Researcher: The surface covered by this 68-residue minibinder is a patch of loops and strands on a thioesterase family protein from Gammaproteobacteria.

The target sequence is MPNALTIPEQFRGPPSSGNGGYVAGAIAEQFPKRPDAGAHTGIQVTLRAPIPLDTPMQLDCSDESHLRLTLGDTLIAEAEPADLDLDVPRAPSFAAALAARPASPALQPGLNTLVPGGLGFHPVCVCCGADVPEGLGLRVFAAPVPGFDGVAAAWQADPRFADADGNLPERLVWTALDCPGQFAYYAAGIRTGLLGRMTARVLRPVPADAEYVVIGWRIGIERKKHFAGTALVDADGTVCALAHQTWIGRMD

The starting binder is SMEVLQAYLRAAGLMGGLPYKELSDEDKEEFKKNAKIVLSSNDEKVKEMFFEHVAMFGDDPEEIVKLL

The predicted pose of the binder on its target:
């Protein structure tokens, strides 16, 4: 079937649905390359329902400026080009982020998963899940770092995720940028919920097995909408990818 | 079945990360319509997905069933 998209269980976030960043990245990969795109043009993906696992969905690419992912007549997600002009804070060093890793909420069992009033992260998540083995999950364990207003994860992608050129596929760059935004809110004692929207730009190839710092920071709150930024930063401090996110959560 | 799965997705999409009590009156009615389709079915897998979703956002699954 042309334009079919199936999300394997491996790429889940919650136990029964797909990781939002993974699905968003999978849709974003389908946009035509646009040589006339502005310097700040990214792809905005809006998530409208939980992402079915192991279930073929239809991706309608007939409008090159507006892609729609459906299951039958049910809209799951949709995407369009959008401006992303976001100031990325200076990331902590890899060493500082690595030293902070043990304090990551992802590594603290009492804080994960389906606790009533829940924090919106899960031990089986392909991005931040500590229960997912190396080579099957990205294991992005963002933590507060002294002197940084946000969270950071010292991170190296397992080479088994690399494509034929040795780079992390674009959809997995989007995946690595998912959970750190929620973790930035959690580290500030603010509960969120589900990722509702992610707008991202991937600026350069991301060789697997190189050292990176994935950062997440809070931007602001408007009613139930909790805005966050995330970025993938290399050892030289160069931003390889960045995202703006809307997390939908409780207003209290 | 496809019908039951779609009803689940519509109900969960209406919640959008909020507990039932925070939905508008219109969204509450549409949620209940779709939840009845899921819970009246024999599709135990989708029922588990439905209950997992409502519990994730602080609703008591038994209290949700009583609304229907």
């Amino acid at each position: 079937m042309p334009n079919a998209l199936t999300i394997p269980e491996q790429f889940r976030g919650p136990p029964s649905s797909g990781n939002g960043g993974y699905v968003a990245g999978a849709i974003a990969e389908q946009f035509p390359k646009r040589p006339d795109a502005g310097a700040h043009t990214g792809i905005q993906v809006t998530l409208r329902a939980p992402i079915p696992l192991d279930t073929p969905m239809q991706l309608d690419c007939s409008d090159e400026s507006h892609l729609r992912l459906t299951l039958g007549d049910t809209l799951i997600a949709e995407a369009e080009p959008a401006d992303l002009d976001l100031d990325v804070p200076r990331a902590p060093s890899f060493a500082a982020a690595l030293a902070a890793r043990p304090a990551s909420p992802a590594l603290q069992p009492g804080l994960n998963t389906l606790v009533p009033g829940g924090l919106g992260f899960h031990p089986v998540c392909v991005c931040c899940g500590a229960d997912v083995p190396e080579g099957l999950g990205l294991r992005v364990f963002a933590a507060p770092v002294p002197g940084f207003d946000g969270v950071a994860a010292a991170w190296q992608a397992d080479p088994r995720f690399a494509d034929a050129d040795g780079n992390l596929p674009e959809r997995l760059v989007w995946t690595a940028l998912d959970c750190p935004g929620q973790f930035a809110y959690y580290a500030a004692g603010i509960r969120t919920g589900l990722l509702g929207r992610m707008t991202a730009r991937v600026l350069r190839p991301v060789p697997a097995d190189a050292e990176y710092v994935v950062i997440g920071w809070r931007i602001g709150i408007e009613r139930k909408k909790h805005f966050a930024g995330t970025a993938l930063v290399d050892a030289d401090g160069t931003v390889c990818a960045l995202a703006h996110q809307t997390w939908i959560g409780r207003m209290d | 079945s496809m019908e039951v799965l779609q009803a689940y997705l519509r109900a969960a999409g209406l919640m959008g990360g909020l507990p039932y009590k925070e939905l508008s009156d219109e969204d509450k009615e549409e949620f209940k319509k779709n939840a009845k389709i899921v819970l009246s079915s024999n599709d135990e897998k989708v029922k588990e997905m439905f209950f997992e979703h409502v519990a994730m956002f602080g609703d008591d699954p038994e209290e949700i069933v009583k609304l229907l």

How do the two meet?

Modeller: The binder's first helix lies against target P50, P52 and L71 and hydrogen-bonds around D73 and T74. Its third helix reaches target P14, P15, S16, H122 and L194. All structures and binding effects here are computed, and none has been tested experimentally. Each step is compared with the baseline, the best design so far.

Researcher: What does R10→M do in the binder's first helix?

Modeller: It is predicted to weaken binding. R10 only grazes target D73 and T74, and methionine makes no lasting contact. Nearby, binder Q6 loses its hydrogen bonds to those same residues. Arginine may help hold this polar patch together, although its own contact is marginal.

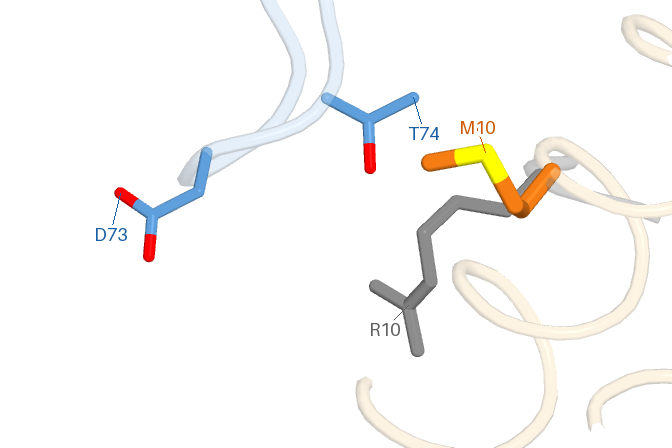
R10→M beside target D73 and T74, with the old side chain in gray, the new one in orange and target residues in blue. Only one of the repeated predictions is pictured each time, with dashes for its possible hydrogen bonds; a bond that most other predictions lack is treated as absent in the text.

Researcher: And M56→D, in the third helix?

Modeller: The calculation disfavors it. Methionine packs against target P14 and H122. Aspartate keeps touching H122, hydrogen-bonds to it and adds a backbone hydrogen bond to target R191, but leaves P14. The new bonds probably do not repay the lost nonpolar cover and the cost of stripping water from a charge.

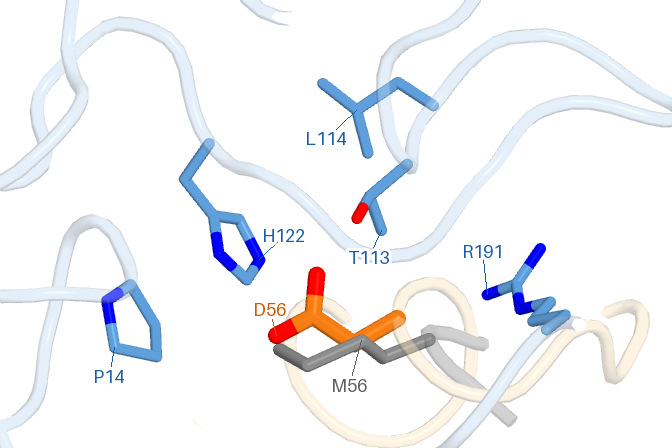
M56→D with target P14, H122 and R191.

Researcher: What about M2→D + L5→H + L9→F?

Modeller: That is expected to be a far weaker binder, with no reliable placement on the target. In the baseline, binder M2 and L5 rest on target L71, and L9 on target P50 and P52. Adding charge, polarity and bulk to that greasy face could spoil its fit, but the individual effects cannot be separated.

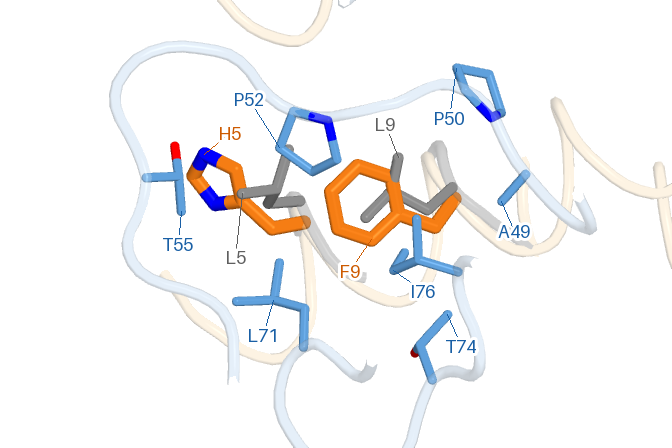
L9→F and L5→H, laid onto the earlier design's pose, near target P50, P52 and L71.

Researcher: How does M2→Q + Q6→E fare?

Modeller: It is predicted to strengthen binding and becomes the baseline. Q2 touches target L71 as methionine did. Q6 hydrogen-bonded to the target's L71 backbone, D73 and T74; E6 instead bonds to the backbone of D73 and T74 and to the T74 side chain, while packing against L71, G72 and T74. A carboxylate is well suited to accepting bonds from a turn's backbone NH groups. A like-charge pairing of binder K21 with target R250 also disappears, as does binder E52's bond to the target S16 backbone. Neither mutation can be credited alone.

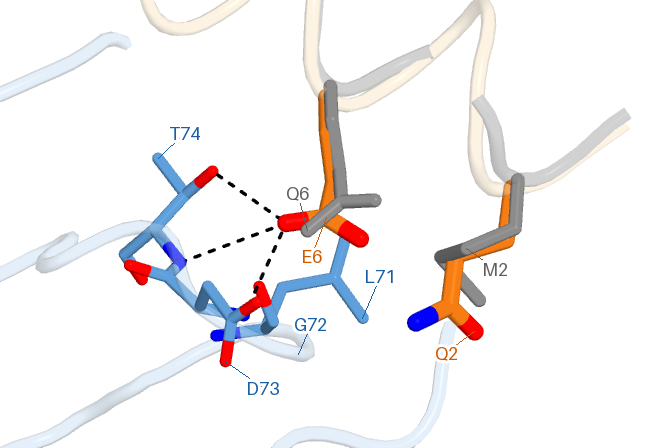
Q6→E and M2→Q beside target L71, G72, D73 and T74.

Researcher: What happens with R10→K + A11→I?

Modeller: The pair is predicted to impair binding severely. R10 merely brushes target T74, and neither new residue holds a contact, nor did A11. Yet binder E6 loses target G72 and its backbone bonds to D73 and T74. Both replacements of R10 thus coincide with lost bonds at position 6, suggesting a supporting role, though isoleucine may contribute here.

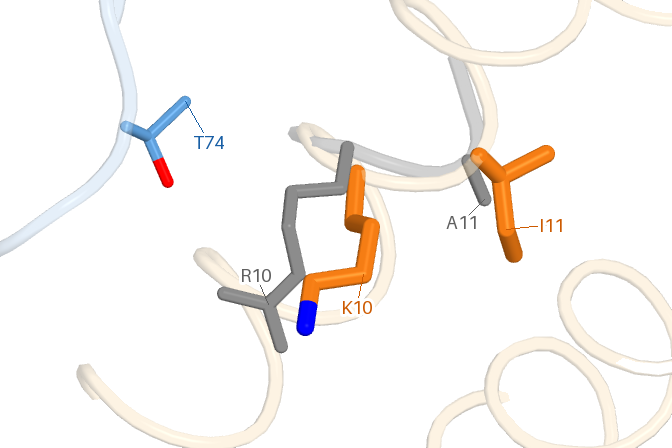
R10→K and A11→I near target T74.

Researcher: And E6→S + E52→D?

Modeller: The calculation strongly disfavors them. Serine only skims target L71 and T74, without glutamate's hydrogen bonds. D52 gives up both the packing on target P15 and the bond to S16, and binder L18 slips off target I248. Both new side chains are shorter, so lost reach is a plausible cause at either site.

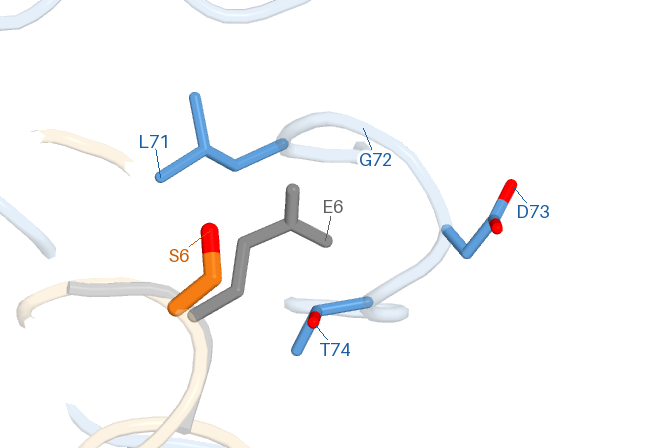
E6→S beside target L71, G72, D73 and T74.

Researcher: What does G13→A do?

Modeller: Predicted binding is essentially unchanged, so glycine stays. It lies at the fringe of target R48, A49 and P50, and alanine's methyl group packs on A49. Binder L18 meanwhile loses target I248, which may offset that gain.

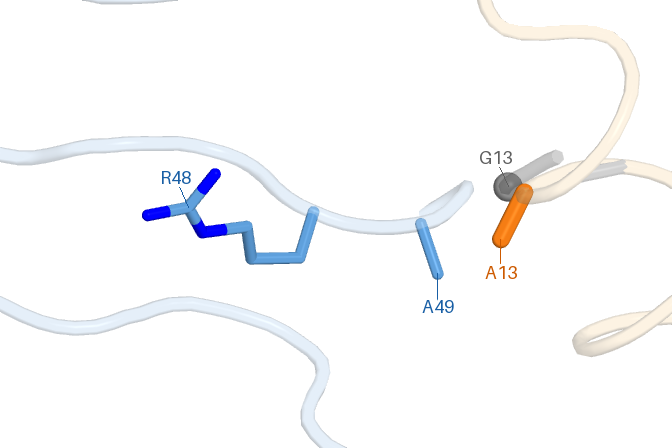
G13→A near target R48 and A49.

Researcher: How about A12→G + E48→K + F57→M?

Modeller: This combination is predicted to improve binding, and all three mutations carry forward. G12 has less contact with target P50 than alanine had, position 48 stays out of contact, and M57 packs on target L194 as phenylalanine did. The gains lie elsewhere: binder Y8 meets target P50, binder L9 meets target L71, and binder E22 forms a salt bridge with target K224. The binder may settle differently, but no single mutation is shown to be responsible.

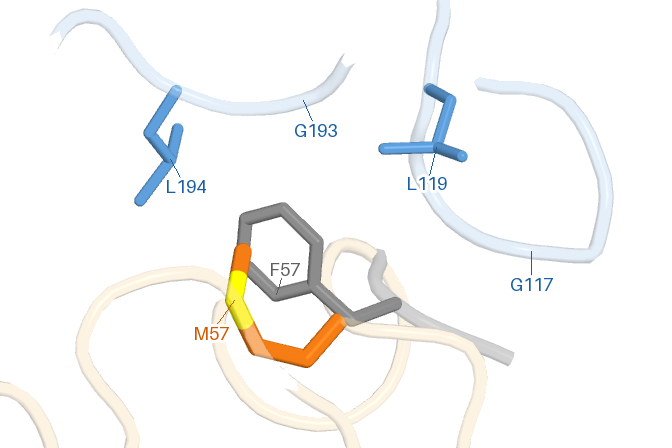
F57→M with target G117, L119, G193 and L194.

Researcher: What about E6→D by itself?

Modeller: It is expected to give a weaker binder. Aspartate keeps the charge but none of glutamate's contacts with the target's L71 to T74 turn. Binder L5 also leaves target L71, although binder L9 gains target T74 and I76. Being one methylene shorter, aspartate probably cannot reach the backbone, so charge alone appears insufficient.

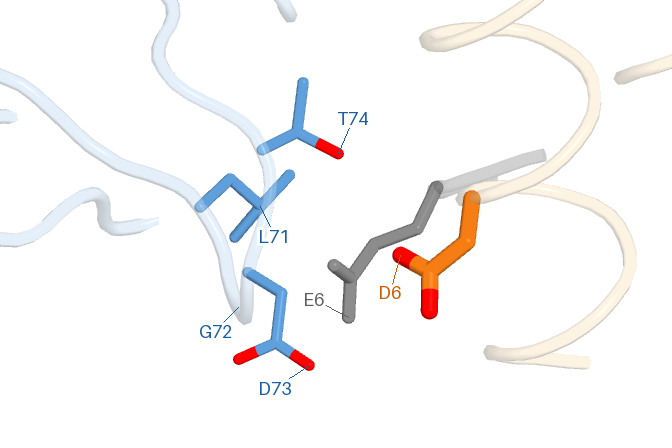
E6→D beside target L71, G72, D73 and T74.

Researcher: And L9→Q + E22→F + E52→S?

Modeller: Binding is predicted to weaken sharply, and no trustworthy pose emerges. In the baseline, L9 packs on target P50, P52 and L71, E22 pairs with target K224, and E52 hydrogen-bonds to target S16. Changing a nonpolar anchor, a charge pair and a long polar contact together leaves the cause unresolved.

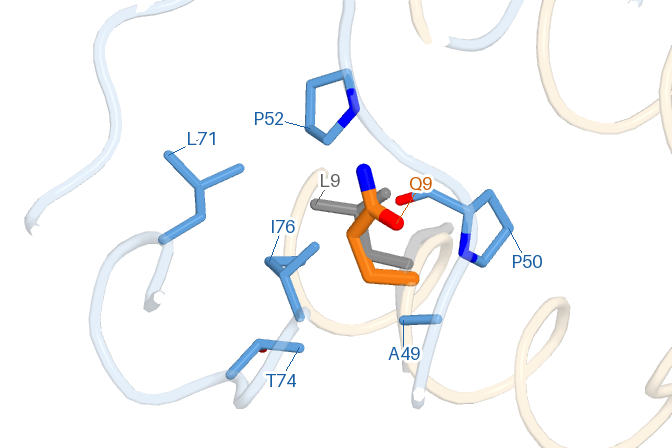
L9→Q near target P50, P52 and L71.

Researcher: What does G13→A do on the present baseline?

Modeller: Here the calculation favors it, and A13 is kept. Alanine again turns a glancing approach to target R48, A49 and P50 into packing on A49. Binder E6 loses its touch on target L71, but this time L18 does not lose target I248. Alanine also suits a helix better than glycine, which may matter more with G12 next door. Its benefit seems to depend on the surrounding sequence.

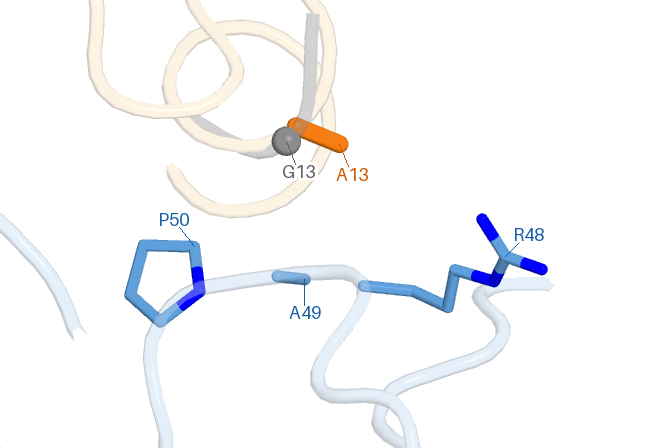
G13→A with target R48, A49 and P50.

Researcher: What about L9→F alone?

Modeller: The result is expected to be a much weaker binder. Leucine now sits among target P50, P52, L71 and I76; phenylalanine keeps all but I76. Binder L5 loses target L71, and binder E6 loses target G72 and its bond to the D73 backbone. The larger, rigid ring probably pushes the helix out of position, so being hydrophobic seems not to be enough.

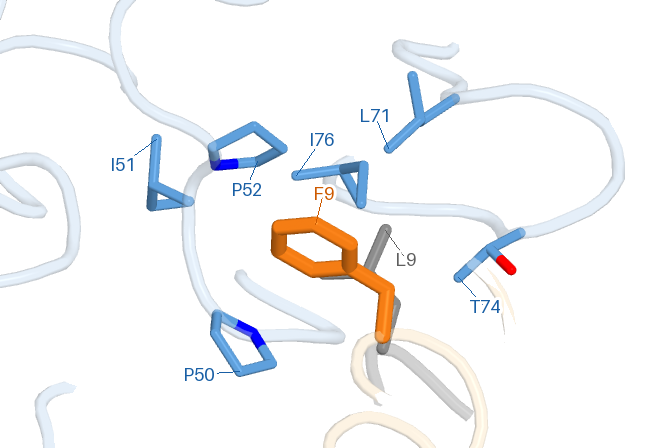
L9→F among target P50, P52, L71 and I76.

Researcher: How does L5→V + A13→L fare?

Modeller: It is predicted to impair binding heavily, leaving the pose uncertain. L5 rests on target L71 and A13 on target A49 in the baseline. Valine is shorter and less comfortable in a helix, while leucine may overfill a space that suits a methyl group. Either could be responsible.

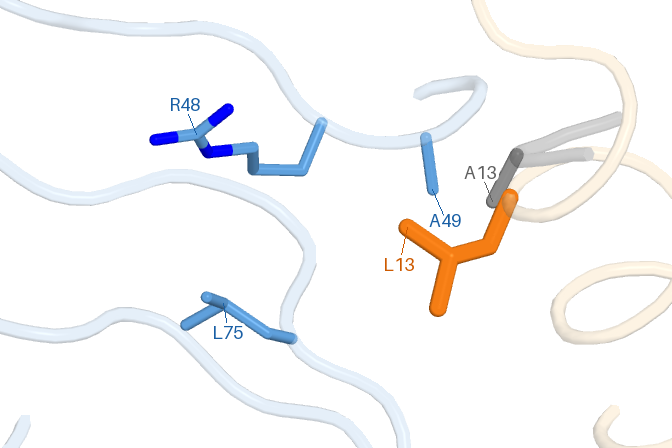
A13→L near target R48, A49 and L75.

Researcher: And Y8→Q + H53→Y?

Modeller: These are disfavored by the calculation. Q8 keeps little of tyrosine's contact with target P50, while Y53 packs on target P50 and L194, which histidine only approached. Binder Q2 and L5 gain contacts too, but E6 loses target G72 and the T74 backbone bond, and L18 leaves target I248. The added packing apparently fails to make up for those losses.

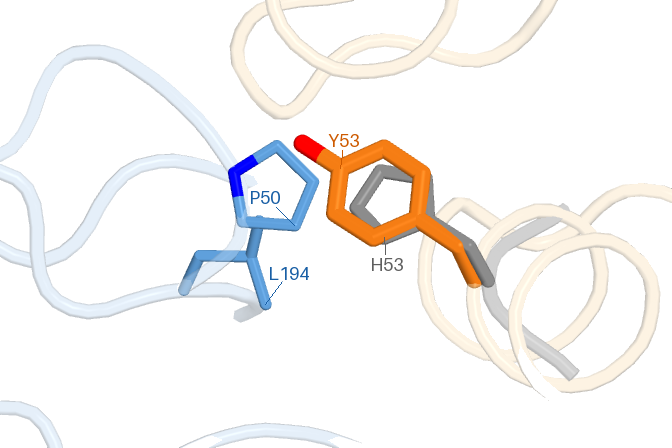
H53→Y with target P50 and L194.

Researcher: What happens with L5→Q + L9→G + E52→D?

Modeller: A large weakening of binding is predicted, with no dependable docking position. Glutamine puts a polar group where L5 met target L71, glycine removes the side chain that fitted among target P50, P52, L71 and I76, and aspartate shortens the one that reached target S16. Lost nonpolar packing is a likely contributor, though not isolated.

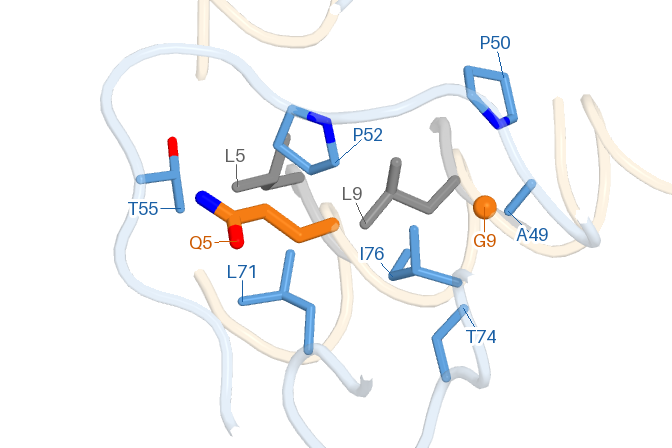
L9→G and L5→Q near target P50, P52, L71 and I76.

Researcher: How about L9→Q + M56→Q?

Modeller: The calculation disfavors this pair by a wide margin. Q9 touches target L71 and T74 but abandons P50, P52 and I76. Q56 trades packing on target P14 and H122 for a hydrogen bond to H122 and contact with L194. Binder E6 also loses its backbone bonds to the target turn. Both sites seem to prefer nonpolar side chains, in line with the earlier aspartate at 56.

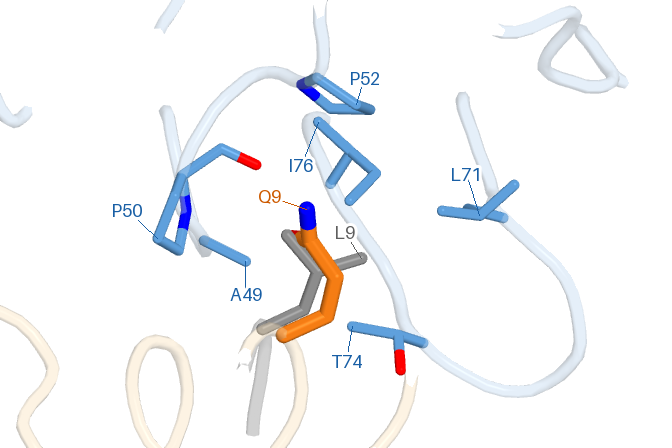
L9→Q among target P50, P52, L71, T74 and I76.

Researcher: And D59→S, in a binder loop?

Modeller: It is predicted to weaken binding. Neither side chain has a steady contact with the target. Binder L18 loses target I248, but the contacts do not explain how this mutation causes that.

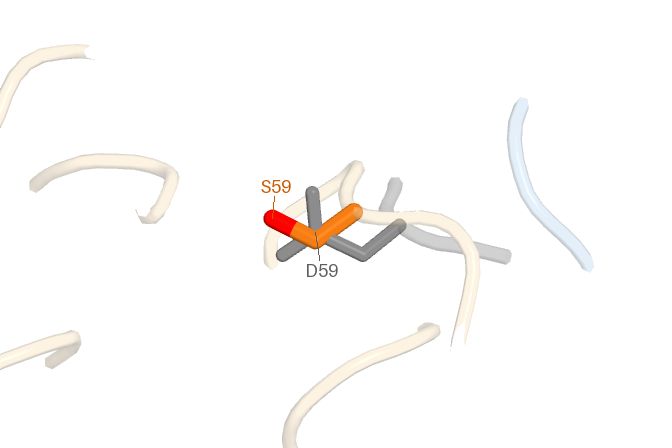
D59→S, with no target residue close enough to be drawn.

Researcher: Which design comes out best overall?

Modeller: The one carrying M2→Q + Q6→E + A12→G + G13→A + E48→K + F57→M. It is expected to be a far stronger binder than the start, and its interface is modelled with confidence.

Its sequence is SQEVLEAYLRAGALMGGLPYKELSDEDKEEFKKNAKIVLSSNDEKVKKMFFEHVAMMGDDPEEIVKLL

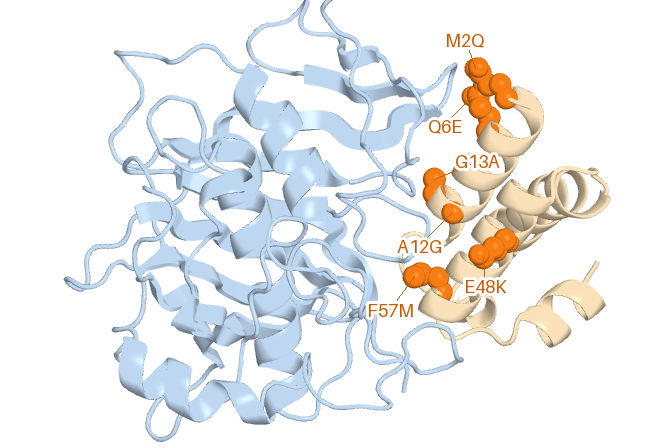
The final complex, with the target in pale blue, the binder in pale orange and side chains that differ from the start as orange spheres.

Researcher: So what does this target want from a binder?

Modeller: The predictions favor a closely fitted first helix. That means leucine at binder position 9 among target P50, P52, L71 and I76, flanked by L5 on target L71 and Y8 on target P50. Position 6 suits glutamate, long enough to hydrogen-bond to the target's D73 and T74 backbone, with R10 retained nearby. At 13, a small alanine against target A49 helps in the right setting.

On the third helix, they favor methionine at 56 against target P14 and H122. The best design also has M57 on target L194, with M49 and E52 at target S16, while its loop places L18 on target I248 and E22 against target K224. Those positions are less well separated by the steps.

The calculations argue against shortening E6, putting an aromatic ring at 9, or exchanging nonpolar packing at 9 and 56 for polar groups. They also suggest caution with R10 and D59, where mutations are predicted to cost binding despite little or no direct contact.